# Mutating a nanobody against a bacterial 2'-5' RNA ligase

The target was a 2'-5' RNA ligase from Planococcaceae, possibly a single domain of it. The binder, a 114-residue nanobody, sat on a largely helical surface bordered by loops.

Target sequence: MQVLVLRFDYKLSTKLEHDSKDLHLASRRGNETQMPPHISLFSFEKINPATLKEQVNKWIEQQKQLDISFSSLGFFKQNGTFFVAPVVTKELETFHRELFSLISHLHTNEISPYLPGKWVPHSSLINKVPLTAWGPLFQRASLAFEPQSGKAVALECWSIVNGHAQTEWTYFLK

Starting nanobody: QVQLVESGGGLVQVGGSLRLSCVVSGSISSTSAMGWYRQAPGKRREMVADIVARGFTNYAGSVKGRFTISRDNAKKTSYLQMNNVKPEDTGVYYCRLIDDGIYWGQGTQVTVSS

All structures and binding outcomes here were predicted by computation, and none came from an experiment. Numbering is sequential along each chain and follows no antibody scheme.

At the start, the nanobody's CDR1 lay against target K90, T94 and R97. CDR2 covered target Q55, K58, W59, Q62, E98 and L102, while CDR3 reached target R97, F100, S101, S104 and P116. Framework residues Y37 and M47 rested on target H105. Each mutant was built on the best design so far, the incumbent, and compared with it.

## 1. A33G

Given A33G in CDR1, the model expected greatly improved binding. Alanine and glycine both only grazed target S101, but neighbouring contacts shifted. Binder V52 replaced F56 and N58 in packing against target L102, and N58 gained a hydrogen bond to that leucine's backbone. Removing the methyl group may have let the loops settle better against the helix. This mutant became the incumbent.

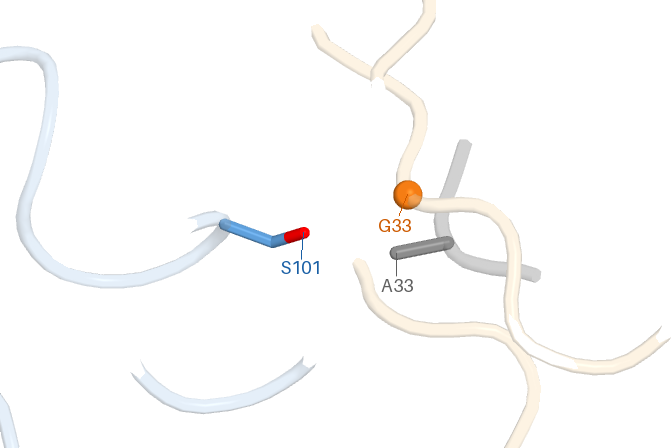
A33G beside target S101, with the old side chain in gray, the new in orange and the target in blue. In every panel, a dashed line is a polar contact in that particular model; only those that persist from model to model count as bonds in the text.

## 2. N58Q and G101D

The changes were N58Q in CDR2 and G101D in CDR3, and the predicted hold was tighter. Q58 kept the bond to the backbone of target L102 and added packing against that residue, while giving up bonds to target Q55. D101 only brushed target L115. Binder F56 also traded target Q62 for L102. The longer amide plausibly helped cover the leucine, but this pair could not apportion the credit. Both mutations were kept.

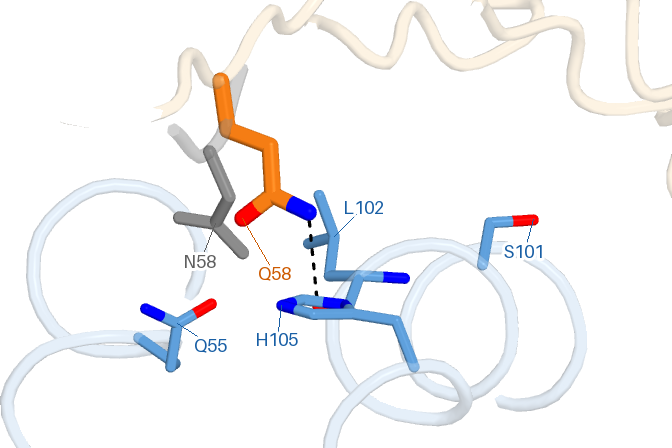
N58Q with target Q55, S101, L102 and H105.

## 3. I98F and I102L

For the binder carrying I98F and I102L in CDR3, predicted association was strongly disfavored relative to the incumbent. Both isoleucines had rested against target F100, with I98 also meeting target S101 and I102 meeting target L115. The mutant could not be placed reliably. Since both replacements were hydrophobic, shape probably mattered at one or both positions. The pair was dropped.

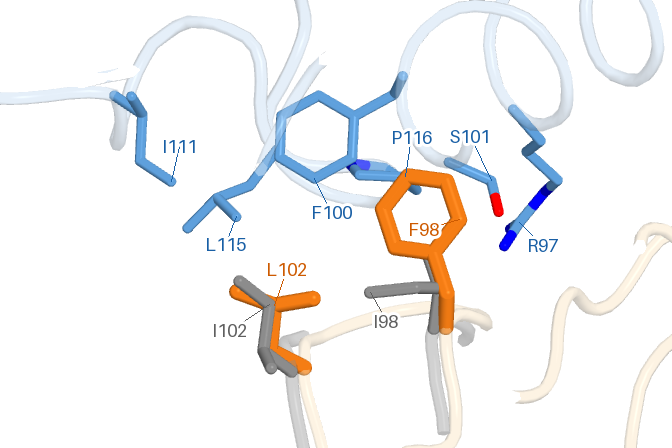
I98F and I102L among target residues including F100, S101 and L115.

## 4. D50E and F56G

With D50E and F56G in CDR2, the model expected much diminished binding. F56 had lain against target K58, W59 and L102, whereas glycine made no lasting contact, and binder Q58 also lost target L102. Position 50 was marginal before and after. Losing the ring from a hydrophobic patch was the likelier cause, though it was not tested alone. Neither mutation was kept.

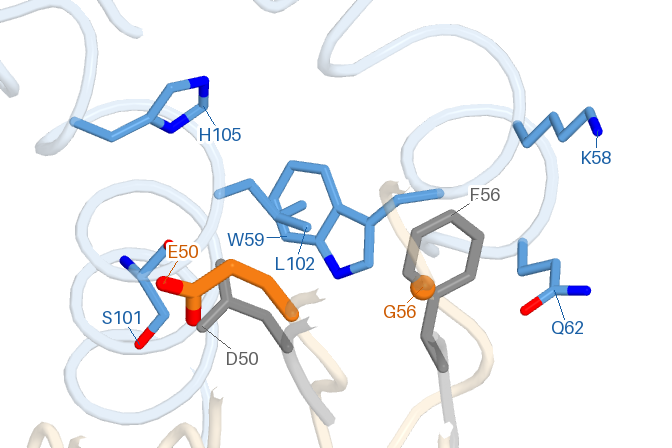
F56G and D50E with target K58, W59, Q62, S101, L102 and H105.

## 5. F56L and R96K

The mutations were F56L in CDR2 and R96K in CDR3, and the modelled grip was far looser. Of the ring's target partners, leucine retained only W59. R96 had hydrogen-bonded to target S104 and the backbone of S101, while lysine scarcely reached S104. Either the broad ring or the guanidinium, with its several donors, may have been the more costly loss. The incumbent stood.

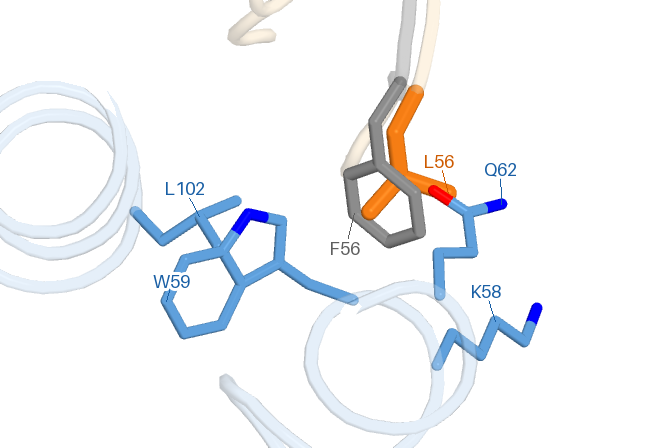
F56L with target K58, W59, Q62 and L102.

## 6. G33R

With G33R in CDR1, computed association was heavily disfavored. Glycine had sat just at the edge of target S101, and the arginine mutant gave no dependable binding geometry. There was probably no room for a long side chain against the helix, consistent with glycine outdoing even alanine. G33 stayed.

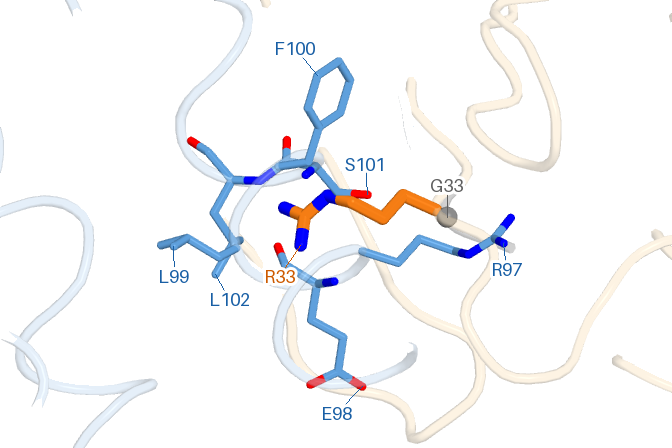
G33R laid onto the earlier design's pose, with target R97 through L102.

## 7. G33Q and D100Y

Given G33Q in CDR1 and D100Y in CDR3, binding was expected to fall sharply. D100 had made a main-chain hydrogen bond with the backbone of target G117, and the mutant's placement was too uncertain to read new contacts. Crowding between position 33 and target S101 would fit the earlier mutants, although the tyrosine may have contributed. Both were discarded.

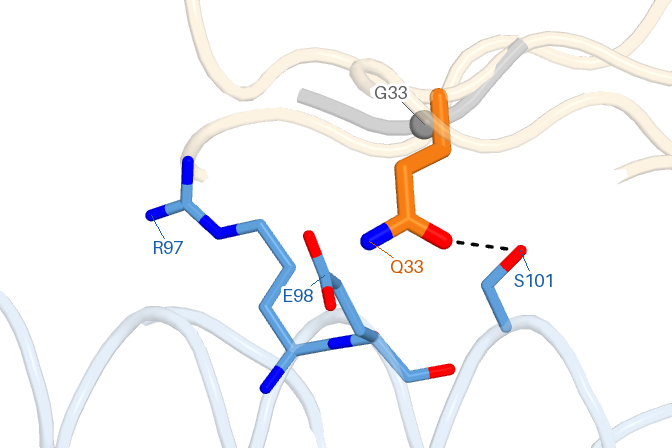
G33Q with target R97, E98 and S101.

## 8. A53N and Q58S

The changes were A53N and Q58S in CDR2, and the predicted hold was much looser. A53 had only skimmed target E98, while Q58 had both bonded to and packed against target L102. No reliable complex emerged. Serine was probably too short to do glutamine's job, but its effect could not be separated from that of A53N. Neither was carried forward.

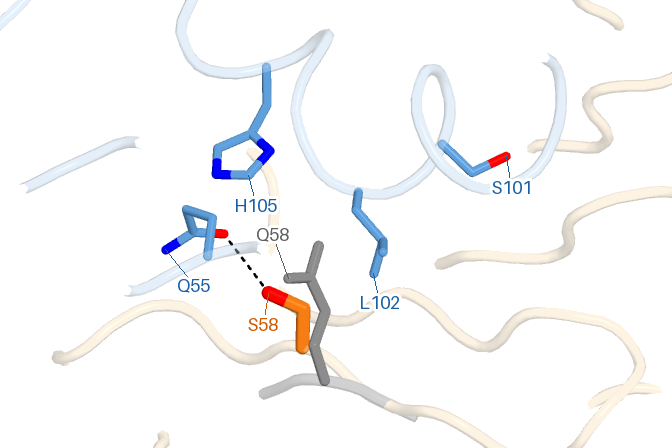
Q58S with target Q55, S101, L102 and H105.

## 9. V52L

For the binder carrying V52L in CDR2, modelled association was strongly favored over the incumbent. Leucine met the same target residues as valine, E98 and L102. Nearby, binder R54 moved its hydrogen bond from target Q63 to Q62 and left target T94. The extra carbon may have filled the space over the helix more completely. This mutant became the incumbent.

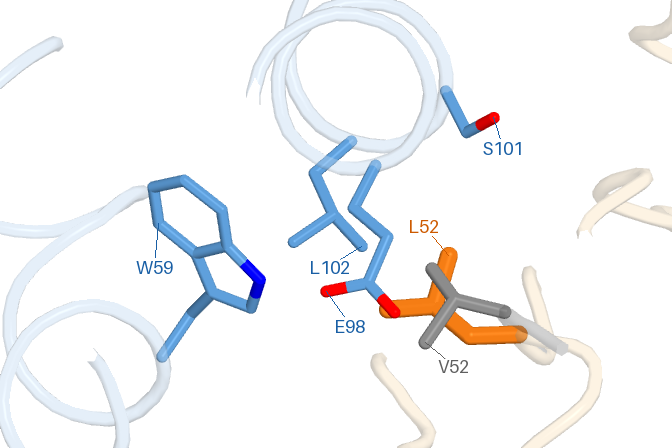
V52L with target W59, E98, S101 and L102.

## 10. Q58N

Given the reversion Q58N in CDR2, the model expected greatly diminished binding. In this incumbent, glutamine bonded to target Q55 and the backbone of target L102, and also packed against that leucine. Asparagine kept only Q55, while binder R54 lost its bond to target Q62 and its packing on E98. One methylene of reach apparently mattered, at least alongside L52. Q58 stayed.

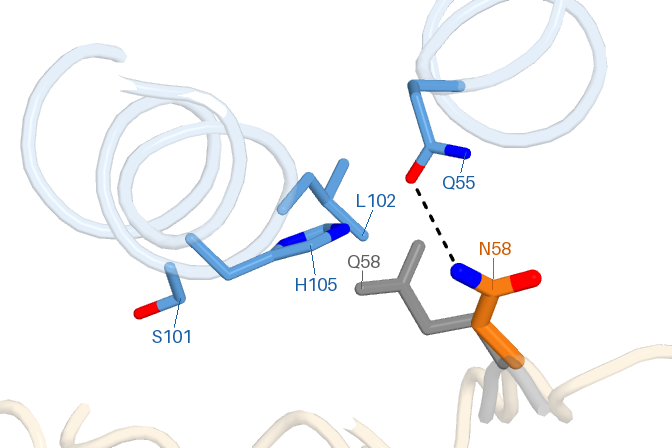
Q58N with target Q55, S101, L102 and H105.

## 11. T31L

The mutation was T31L in CDR1, and the computed hold was looser. Threonine had touched target T94 and hydrogen-bonded to target R97. Leucine spread across target E93, T94 and R97, but the hydrogen bond went, as did the one from binder S29 to R97. Wider packing seemingly could not repay the loss of the arginine's polar partners. T31 was retained.

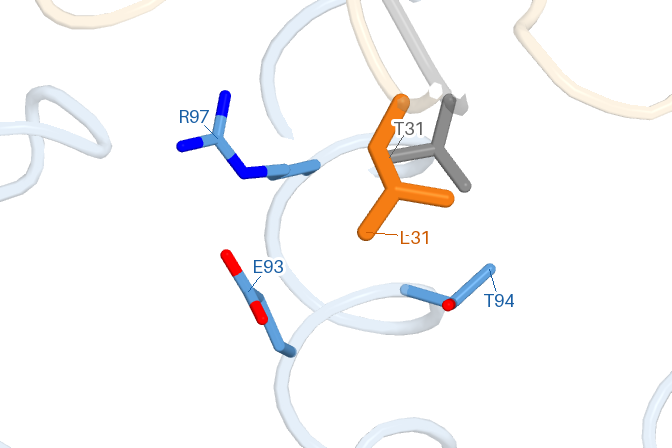
T31L with target E93, T94 and R97.

## 12. D99E

With D99E in CDR3, predicted association was disfavored relative to the incumbent. A backbone hydrogen bond linking D99 to target R97 gave way to a salt bridge with the same arginine. A charge pair on a longer, more flexible side chain may have been worth less than the main-chain anchor. The mutation was dropped.

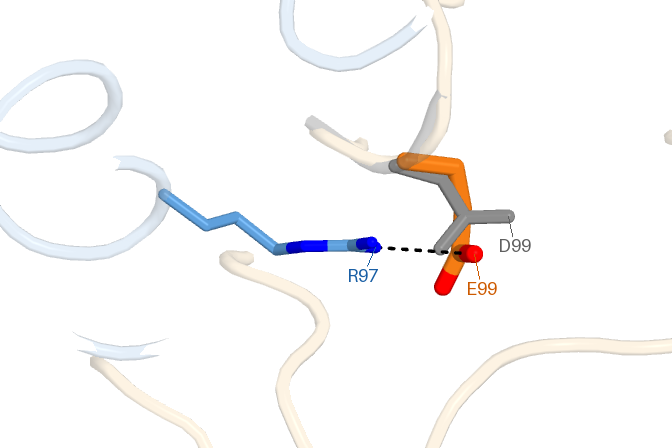
D99E beside target R97.

## 13. I102R

Given I102R in CDR3, the model expected far weaker binding. Isoleucine had nestled against target F100 and L115, and with arginine the nanobody had no trustworthy placement. A long, charged side chain presumably suited this nonpolar patch poorly. The incumbent stood.

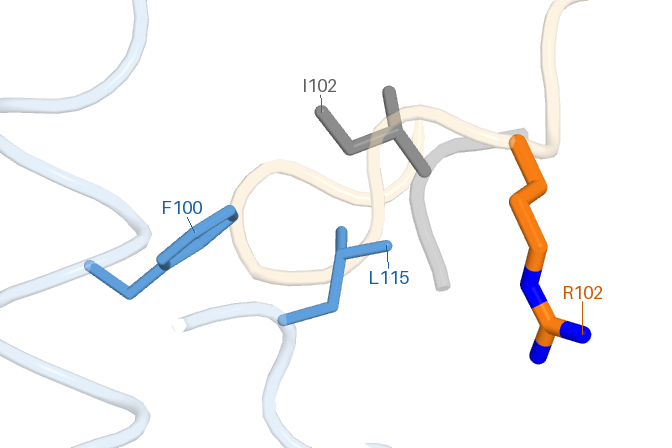
I102R laid onto the earlier design's pose, with target F100 and L115.

## 14. L52T

The change was L52T in CDR2, and the predicted grip was far looser. Threonine kept contact with target E98 and added a hydrogen bond to it, but lost target L102. Binder S29 and R54 also lost hydrogen bonds, to target R97 and Q62 respectively. Together with valine, this suggested that position 52 needed more nonpolar reach than these short, branched residues offered. L52 stayed.

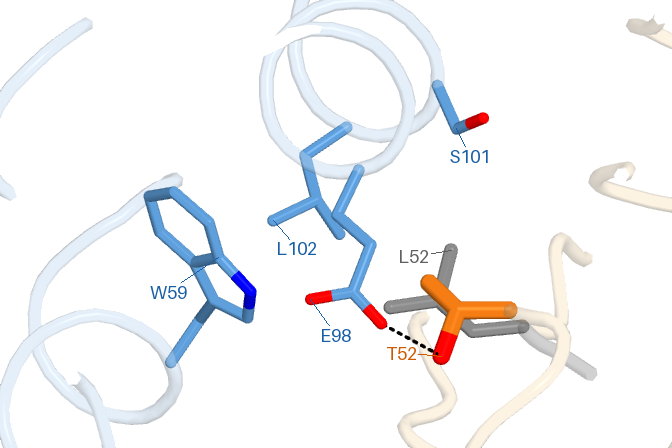
L52T with target W59, E98, S101 and L102.

## 15. S29D

For the binder carrying S29D in CDR1, computed association was on par with the incumbent. Serine's hydrogen bond to target R97 was replaced by salt bridges to target K90 and R97, but the carboxylate also came close to target E93. Repulsion and the cost of shedding water may have cancelled the gain. S29 was retained.

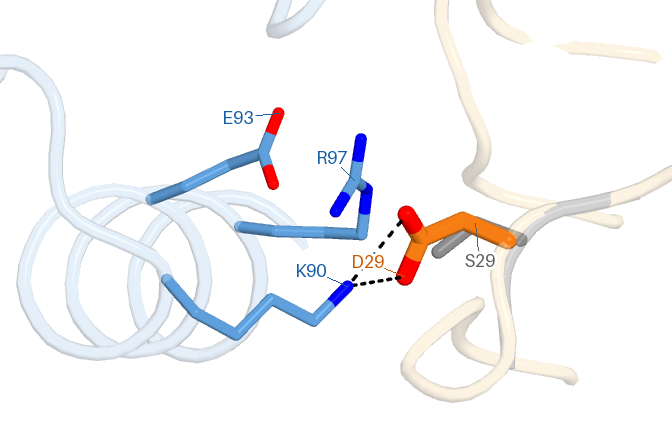
S29D with target K90, E93 and R97.

## 16. D101K

Given D101K in CDR3, binding was expected to be much diminished. Aspartate had grazed target L115 and lysine merely grazed target P116, while binder D99 gained a salt bridge to target R97. These contacts did not explain the loss, though the charge reversal may have acted at longer range. D101 stayed.

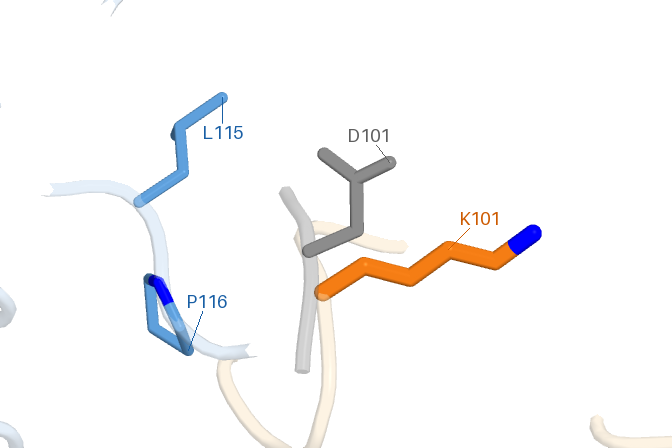
D101K with target L115 and P116.

## The final design and what the target wants

The best design was mutant 9, carrying A33G, V52L, N58Q and G101D. It was predicted to bind far better than the start, with a confidently modelled interface.

Final nanobody: QVQLVESGGGLVQVGGSLRLSCVVSGSISSTSGMGWYRQAPGKRREMVADILARGFTQYAGSVKGRFTISRDNAKKTSYLQMNNVKPEDTGVYYCRLIDDDIYWGQGTQVTVSS

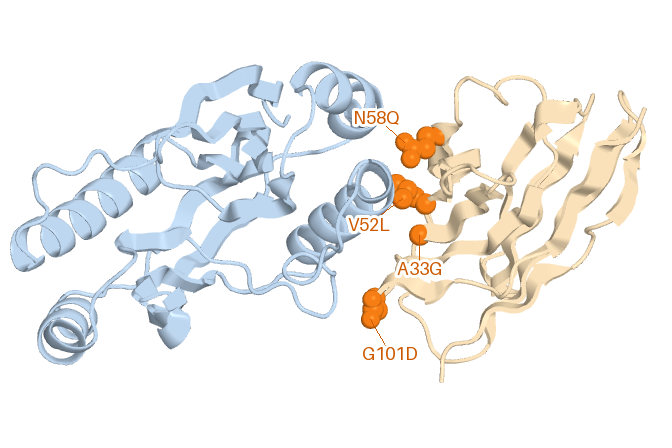
The final complex, with the target in pale blue, the binder in pale orange and side chains that differ from the start as orange spheres.

The predictions favored a close fit along the target helix running from T94 to H105. On the binder, that meant glycine at 33 opposite target S101, with leucine at 52 and glutamine at 58 long enough to cover target L102. They also favored keeping binder F56 against target W59, R96 bonded to target S101 and S104, and I98 and I102 against target F100, although most of that evidence came from paired mutations.

Around target R97, the predictions preferred the hydrogen bonds of binder T31 and D99, and tolerated serine or aspartate at 29. They argued against bulk at binder position 33, shorter side chains at 52 and 58, and positive charge at 101 or 102. New salt bridges alone brought no predicted gain, and the largest improvements came from removing or adding a single carbon next to the helix.